A leucine stands at the head of an acidic loop in the target, a fungal protein annotated as containing a type I restriction enzyme R protein N-terminal domain. The binder was a two-helix miniprotein of 66 residues laid across this site. All structures and outcomes described here were computed, and none was checked by experiment.

Target sequence: MELTEAQTRKIVRTINIAANASWEGDVSGLAFALLRYTGLDIDNGYLITSENRFKEESRKKGDILVEILISRQKVLIIECKYDTSHPTRDKQQLKGYMQEGFPNGILMYPRKSTFYSLNLEQDDAEVLEGNTYNNVTDYEEIMNGMFNMRVRELEEGN

Starting binder sequence: MTEEERRERMRRIIERLLKSSIENYKRIVRALKKYAKSGKSRKRYARYAEHQLENIKRLLEALAEV

This is the structural model for those sequences.
Amino acid sequence: MELTEAQTRKIVRTINIAANASWEGDVSGLAFALLRYTGLDIDNGYLITSENRFKEESRKKGDILVEILISRQKVLIIECKYDTSHPTRDKQQLKGYMQEGFPNGILMYPRKSTFYSLNLEQDDAEVLEGNTYNNVTDYEEIMNGMFNMRVRELEEGN
Amino acid sequence: MTEEERRERMRRIIERLLKSSIENYKRIVRALKKYAKSGKSRKRYARYAEHQLENIKRLLEALAEV
Repeated sequence: MELTEAQTRKIVRTINIAANASWEGDVSGLAFALLRYTGLDIDNGYLITSENRFKEESRKKGDILVEILISRQKVLIIECKYDTSHPTRDKQQLKGYMQEGFPNGILMYPRKSTFYSLNLEQDDAEVLEGNTYNNVTDYEEIMNGMFNMRVRELEEGN
Repeated sequence: MTEEERRERMRRIIERLLKSSIENYKRIVRALKKYAKSGKSRKRYARYAEHQLENIKRLLEALAEV
């Protein structure tokens, strides 16, 4: 996918804010910007919500859910974390969320993002770990990955 | 774009989503039969199938309003 010069300046500035995050909101700000520029947004038929409630103990900030607006079909969950000191816990938490039926997941830290997918063709729905990207140097790869999560049935011209 | 053209485009999108959701439901039921061996796993796949039926219901309601 391709961005205008103005869009590129905005996304790079947001990437740098998240890379130097002082709280989880700086990381979720990057997630929202990425959703906007990859077309996973309301204008393209997606509903973005936050602070999901299927996790009992959570007063969570940084959980971002993406669904098809009309059907509420699950598309993506993004877990945004400021604190990088508990990677195994964070991975297991995201995997648990994805097993509620999200085909795609991203664990997003200030400087690194890891992609996950839900595989239904195994004994028990298994969450598979994909690539980990550096947010600063690999933002185009992150954006391409998110763009490819778009639902074909929502695309114009079909 | 006219209002009629907009409605027709929306109808086509909903019909494609409906076809896809029906196919997803069938795939999940097949996966339940083939892959889900434990009670926990079978319950999870049943929940996924239920979610697809809810999605289908929403799509049918939306189609009726076009």

Each variant was built on the incumbent, the best design up to that point. Residues belong to the binder unless assigned to the target.

## Variant 1: positions 16, 20, 41 and 48

Glutamate went in place of Arg16 and Tyr48, histidine in place of Ser20, and lysine in place of Ser41. Arg16 and Ser20 had hydrogen-bonded to target Glu153, Ser41 had grazed the acidic loop, and Tyr48 had lain against target Gln99, Gly101, Leu120 and Ala125.

The prediction looked like a long step backward, with no reliable binding arrangement. New carboxylates facing an acidic surface may have been repelled, but no single edit could be blamed.

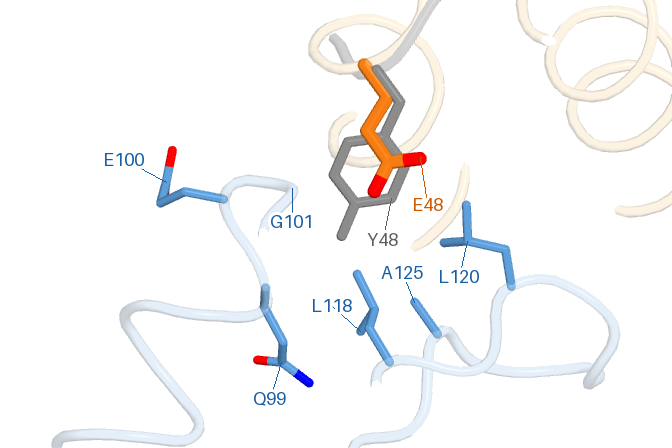
Glutamate (orange) in place of Tyr48 (gray), with target residues (blue) including Gln99, Gly101 and Leu120. Each close-up shows one of several predicted models, with close polar atoms joined by dashes; only those that persist from model to model count as bonds in the text.

## Variant 2: position 51

Tyrosine went in place of His51, a second-helix residue that only brushed target Lys74 and Glu100. In its presence, predicted binding appeared unaffected. The larger ring made the same glancing contacts, and the incumbent stayed.

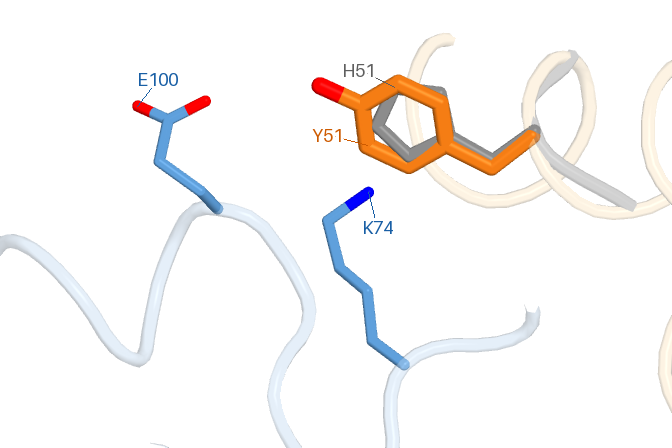
Tyrosine in place of His51, with target Lys74 and Glu100.

## Variant 3: position 14

Valine went in place of Ile14, which lightly touched target Ile70 from the first helix. The variant was predicted to bind about as strongly as the incumbent and was not kept. Valine also grazed target Ile70, suggesting that the missing carbon had contributed little.

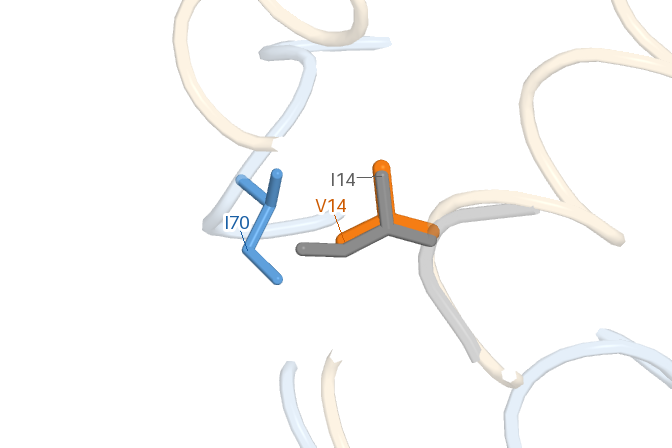
Valine in place of Ile14, with target Ile70.

## Variant 4: position 48

Methionine went in place of Tyr48, which, besides its packing, had hydrogen-bonded to the backbone of target Gln99. There was reason to expect stronger binding, and this variant became the incumbent.

Met48 gave up the hydrogen bond but rested on target Gly101 and Leu120. A flexible, nonpolar chain probably fitted this patch better than a rigid ring. Elsewhere, Ser21 gained a hydrogen bond to target Gln73, while Ser20 lost its bond to target Glu153.

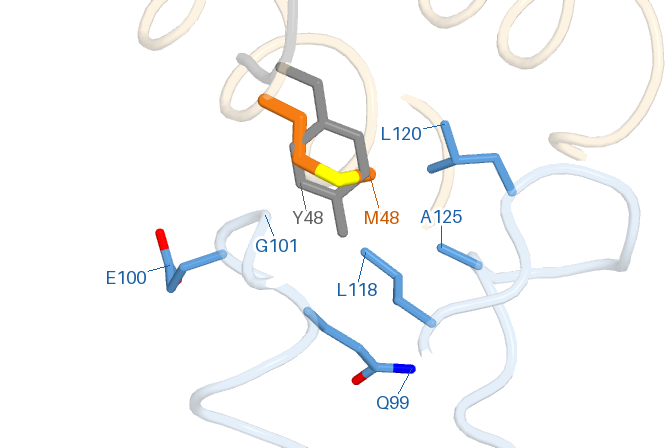
Methionine in place of Tyr48, with target Gln99, Gly101 and Leu120.

## Variant 5: positions 35, 49, 52 and 55

Histidine went in place of Tyr35, isoleucine in place of Ala49, alanine in place of Gln52, and valine in place of Asn55. Tyr35 had leaned on target Glu121 and Gln122, and Asn55 on target Ser71 and Gln73. The other two had made little or no contact.

In the model this looked like an improvement, and all four edits were carried forward alongside Met48. His35 hydrogen-bonded to the backbone of target Glu121 and extended its packing to target Asp123 and Asp124. Val55 retained the old contacts, while Ile49 and Ala52 had no steady partner. A closer fit to the acidic loop was a plausible cause, although the edits were never separated.

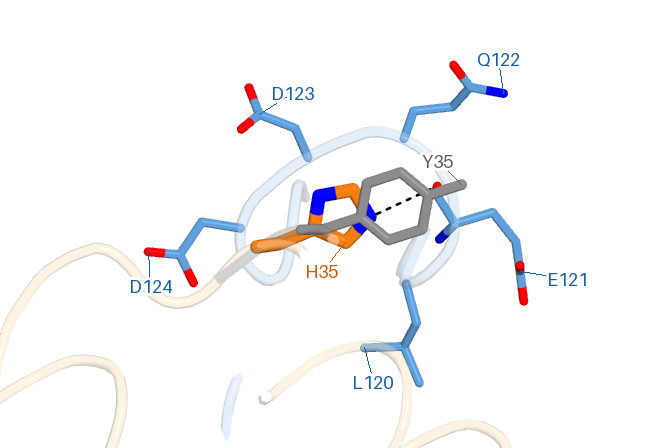
Histidine in place of Tyr35, with the target loop from Leu120 to Asp124.

## Variant 6: positions 16, 35, 45 and 55

Leucine went in place of Arg16, phenylalanine in place of His35, arginine in place of Tyr45, and methionine in place of Val55. Arg16 had formed a salt bridge with target Glu156, His35 and Tyr45 had hydrogen-bonded to the acidic loop, and Val55 had touched target Ser71 and Gln73.

With these edits, computed binding appeared greatly diminished. Leu16 could not form the salt bridge, Phe35 touched only target Asp123, and Arg45 bonded to different backbone groups. The loss of several polar anchors probably outweighed the wider reach of Met55.

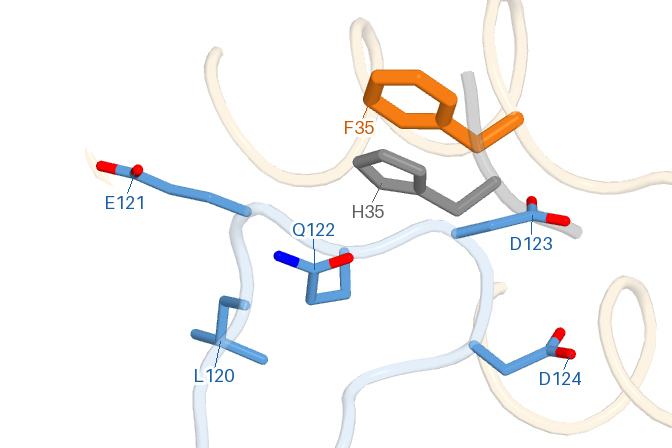
Phenylalanine in place of His35, with target Glu121, Gln122 and Asp123.

## Variant 7: positions 12, 13, 36 and 58

Proline went in place of Arg12, arginine in place of Ile13, lysine in place of Ala36, and glutamine in place of Arg58. Ile13 had rested on target Leu154 and Arg58 on target Ser71 and Arg72, while the others had no steady contact.

The variant was predicted to bind far less strongly than the incumbent. Gln58 lost target Arg72, and Arg13 put a charge beside a leucine. Proline, lacking a backbone amide hydrogen, may also have disturbed the first helix.

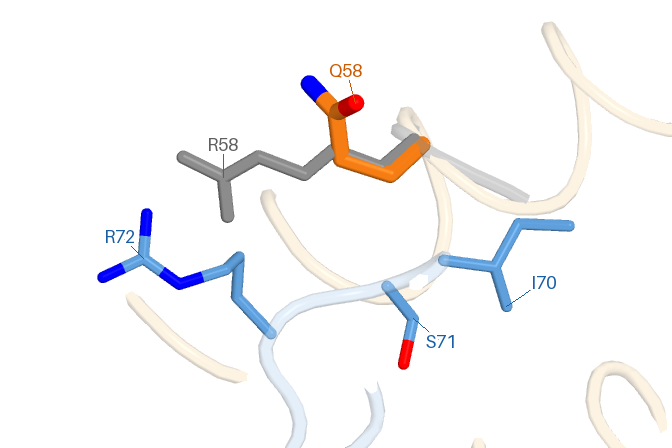
Glutamine in place of Arg58, with target Ser71 and Arg72.

## Variant 8: position 37

Glutamate went in place of Lys37, which skimmed target Asp123 and Asp124 from the loop between the helices. Binding was expected to be neither stronger nor weaker, and the incumbent remained. Glu37 had no steady contact, so it was probably too peripheral for the charge reversal to matter.

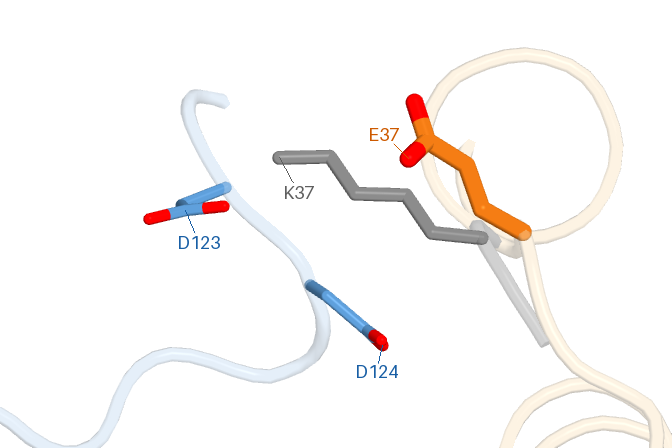
Glutamate in place of Lys37, with target Asp123 and Asp124.

## Variant 9: position 51

Tyrosine again went in place of His51, which by now hydrogen-bonded to target Lys74 and the backbone of target Arg72. The prediction looked like a wash, and histidine stayed. Tyr51 kept the backbone bond and exchanged the other for one to target Glu67, apparently an even trade.

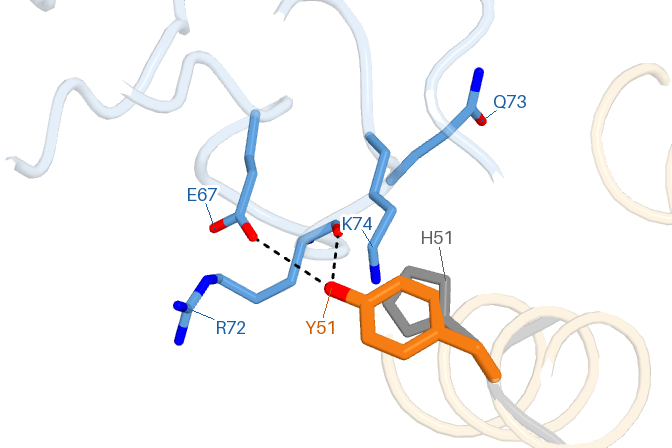
Tyrosine in place of His51, with target Glu67, Arg72 and Lys74.

## Variant 10: position 45

Tryptophan went in place of Tyr45, which hydrogen-bonded from the second helix to target Asp124 and the backbone of target Ala125. In its presence, modelled binding appeared diminished.

Trp45 packed against the loop but made neither bond, and Arg27 lost its salt bridge to target Glu121. Extra bulk seemed a poor substitute for a well-placed hydroxyl.

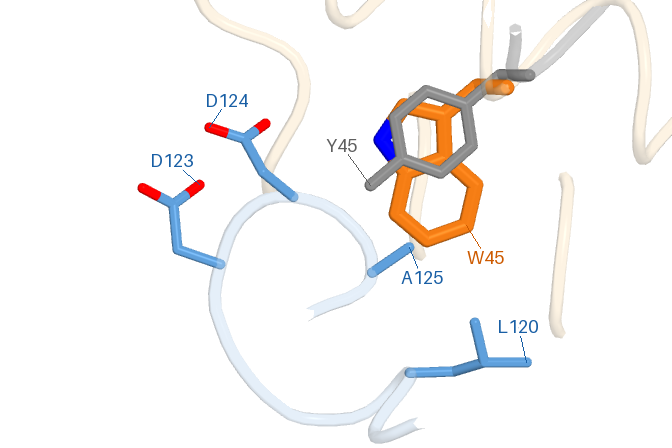
Tryptophan in place of Tyr45, with target Leu120, Asp124 and Ala125.

## Variant 11: positions 16, 17, 31 and 59

Glutamate went in place of Arg16, histidine in place of Leu17, isoleucine in place of Ala31, and arginine in place of Leu59. Arg16 had paired with target Glu156, and the others had packed on target Ile68, Leu120 and Ser71, respectively.

Predicted binding fell far below the incumbent's, and no dependable complex emerged. Charge repulsion at position 16 and polar groups replacing both leucines were possible causes.

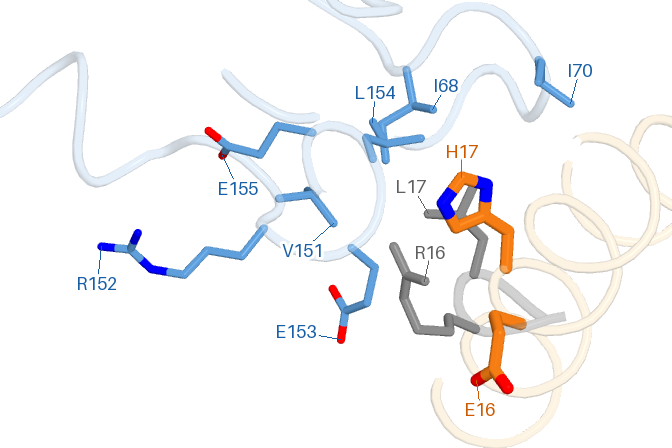
Histidine in place of Leu17 and glutamate in place of Arg16, with target Ile68, Glu153 and Leu154.

## Variant 12: positions 17, 37, 44 and 48

Lysine went in place of Leu17, asparagine in place of Lys37, glutamate in place of Arg44, and threonine in place of Met48. Leu17 had covered target Ile68, Lys37 had skimmed the acidic loop, Arg44 had formed a salt bridge with target Asp124, and Met48 had spanned target Gln99 to Gly101 and Leu120.

There was reason to expect much weaker binding, and the model could not place the binder with confidence. The edits may have spoiled both nonpolar patches while turning an attraction into a repulsion.

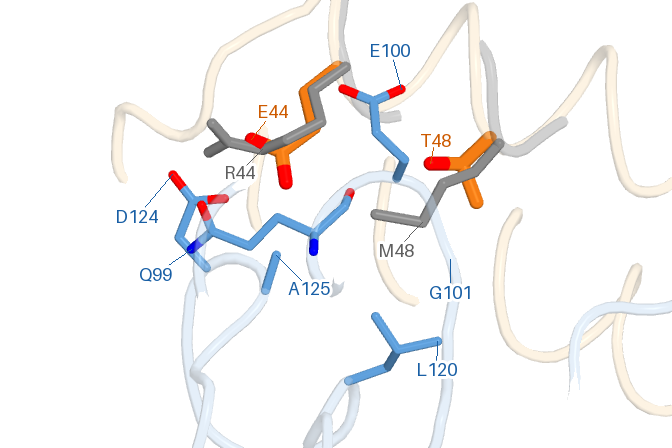
Threonine in place of Met48 and glutamate in place of Arg44, laid onto the incumbent's pose, with target Gln99, Leu120 and Asp124.

## Variant 13: position 48

Leucine went in place of Met48, which lay across target Gln99, Glu100, Gly101 and Leu120. Computationally, this looked like a step backward. Leu48 only grazed those residues. Both side chains are nonpolar, so the length and unbranched shape of methionine probably made the difference.

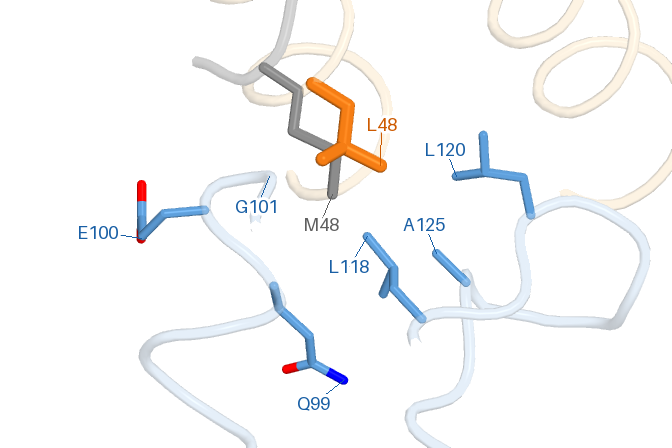
Leucine in place of Met48, with target Gln99, Glu100, Gly101 and Leu120.

## Variant 14: positions 13, 31, 55 and 58

Lysine went in place of Ile13, methionine in place of Ala31, threonine in place of Val55, and histidine in place of Arg58. Ile13 had touched target Leu154, Ala31 target Leu120, and the other two the target's Ser71 to Gln73 stretch.

With these edits, predicted binding appeared sharply diminished. Most of their contacts survived, but Thr55 lost target Ser71 and His35 lost target Glu121. These changes did not clearly explain so large a drop.

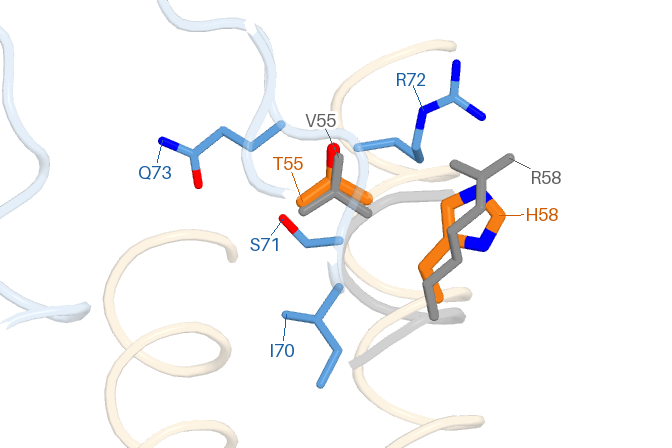
Histidine in place of Arg58 and threonine in place of Val55, with target Ser71, Arg72 and Gln73.

## Variant 15: position 41

Arginine went in place of Ser41, which hydrogen-bonded to target Asp124 from the second helix. The variant was predicted to bind less strongly than the incumbent.

Arg41 formed a salt bridge with that aspartate, but His35 lost its hold on target Glu121 and Asp124. The long side chain may have crowded a loop that was already well engaged.

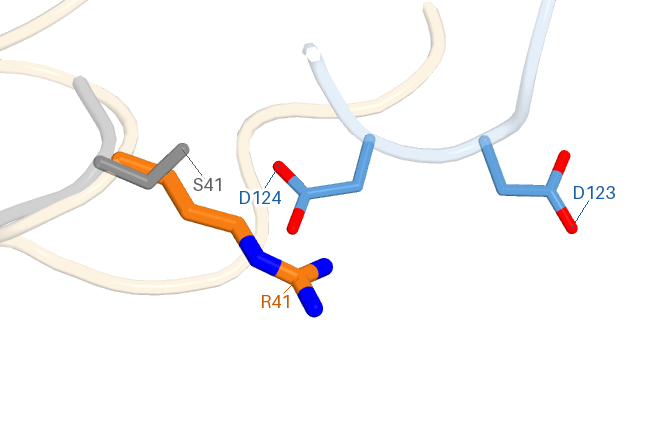
Arginine in place of Ser41, with target Asp123 and Asp124.

## Variant 16: positions 16, 36, 41 and 58

Tyrosine went in place of Arg16 and Ala36, lysine in place of Ser41, and leucine in place of Arg58. Arg16 had held target Glu153 and Glu156, Ser41 target Asp124, and Arg58 target Ser71 and Arg72. Ala36 had no steady partner.

Much weaker binding was expected. Tyr16 merely packed on target Glu153, Tyr36 found no partner, and Leu58 kept the old contacts. Lys41 paired with target Asp124, but the salt bridges from positions 16 and 27 disappeared, which may have cost more.

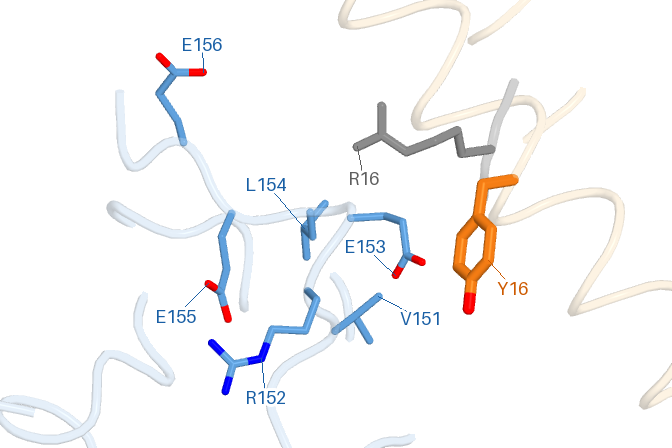
Tyrosine in place of Arg16, with target Glu153 and Glu156.

## The resulting design

The best design was variant 5, carrying His35, Met48, Ile49, Ala52 and Val55. It was predicted to bind far better than the starting design, with a confidently modelled interface.

Final binder sequence: MTEEERRERMRRIIERLLKSSIENYKRIVRALKKHAKSGKSRKRYARMIEHALEVIKRLLEALAEV

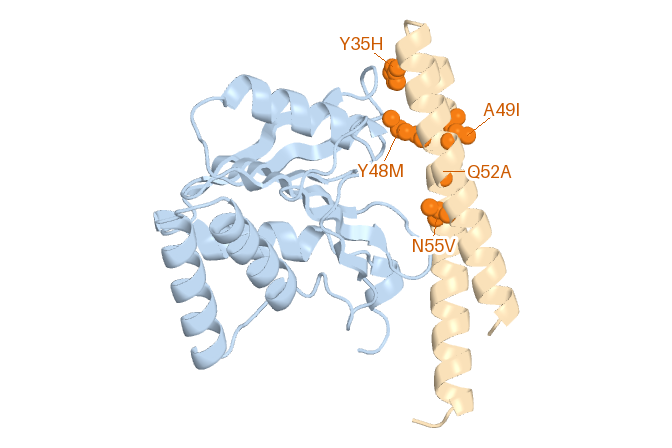
The final complex, with the target in pale blue, the binder in pale orange, and side chains that differ from the start as orange spheres.

## What the target wants

The predictions favored a slender, flexible, nonpolar side chain at position 48, over target Gly101 and Leu120, where methionine outperformed tyrosine and leucine. Along the acidic loop they favored well-placed hydrogen bonds, with tyrosine at 45 and a small serine at 41. Tryptophan at 45 and arginine at 41 each weakened predicted binding, even though the arginine made a salt bridge.

Other preferences were less certain because they rested on contacts and combined edits. These were histidine at 35, arginines at 16, 27 and 44 facing target carboxylates, nonpolar residues at 13 and 17 against target Leu154 and Ile68, and Val55, Arg58 and Leu59 around target Ser71. Positions 14, 37 and 51 tolerated the edits tried. The models argued for avoiding acidic residues opposite the target's carboxylates, charges on its nonpolar patches, and proline within a helix.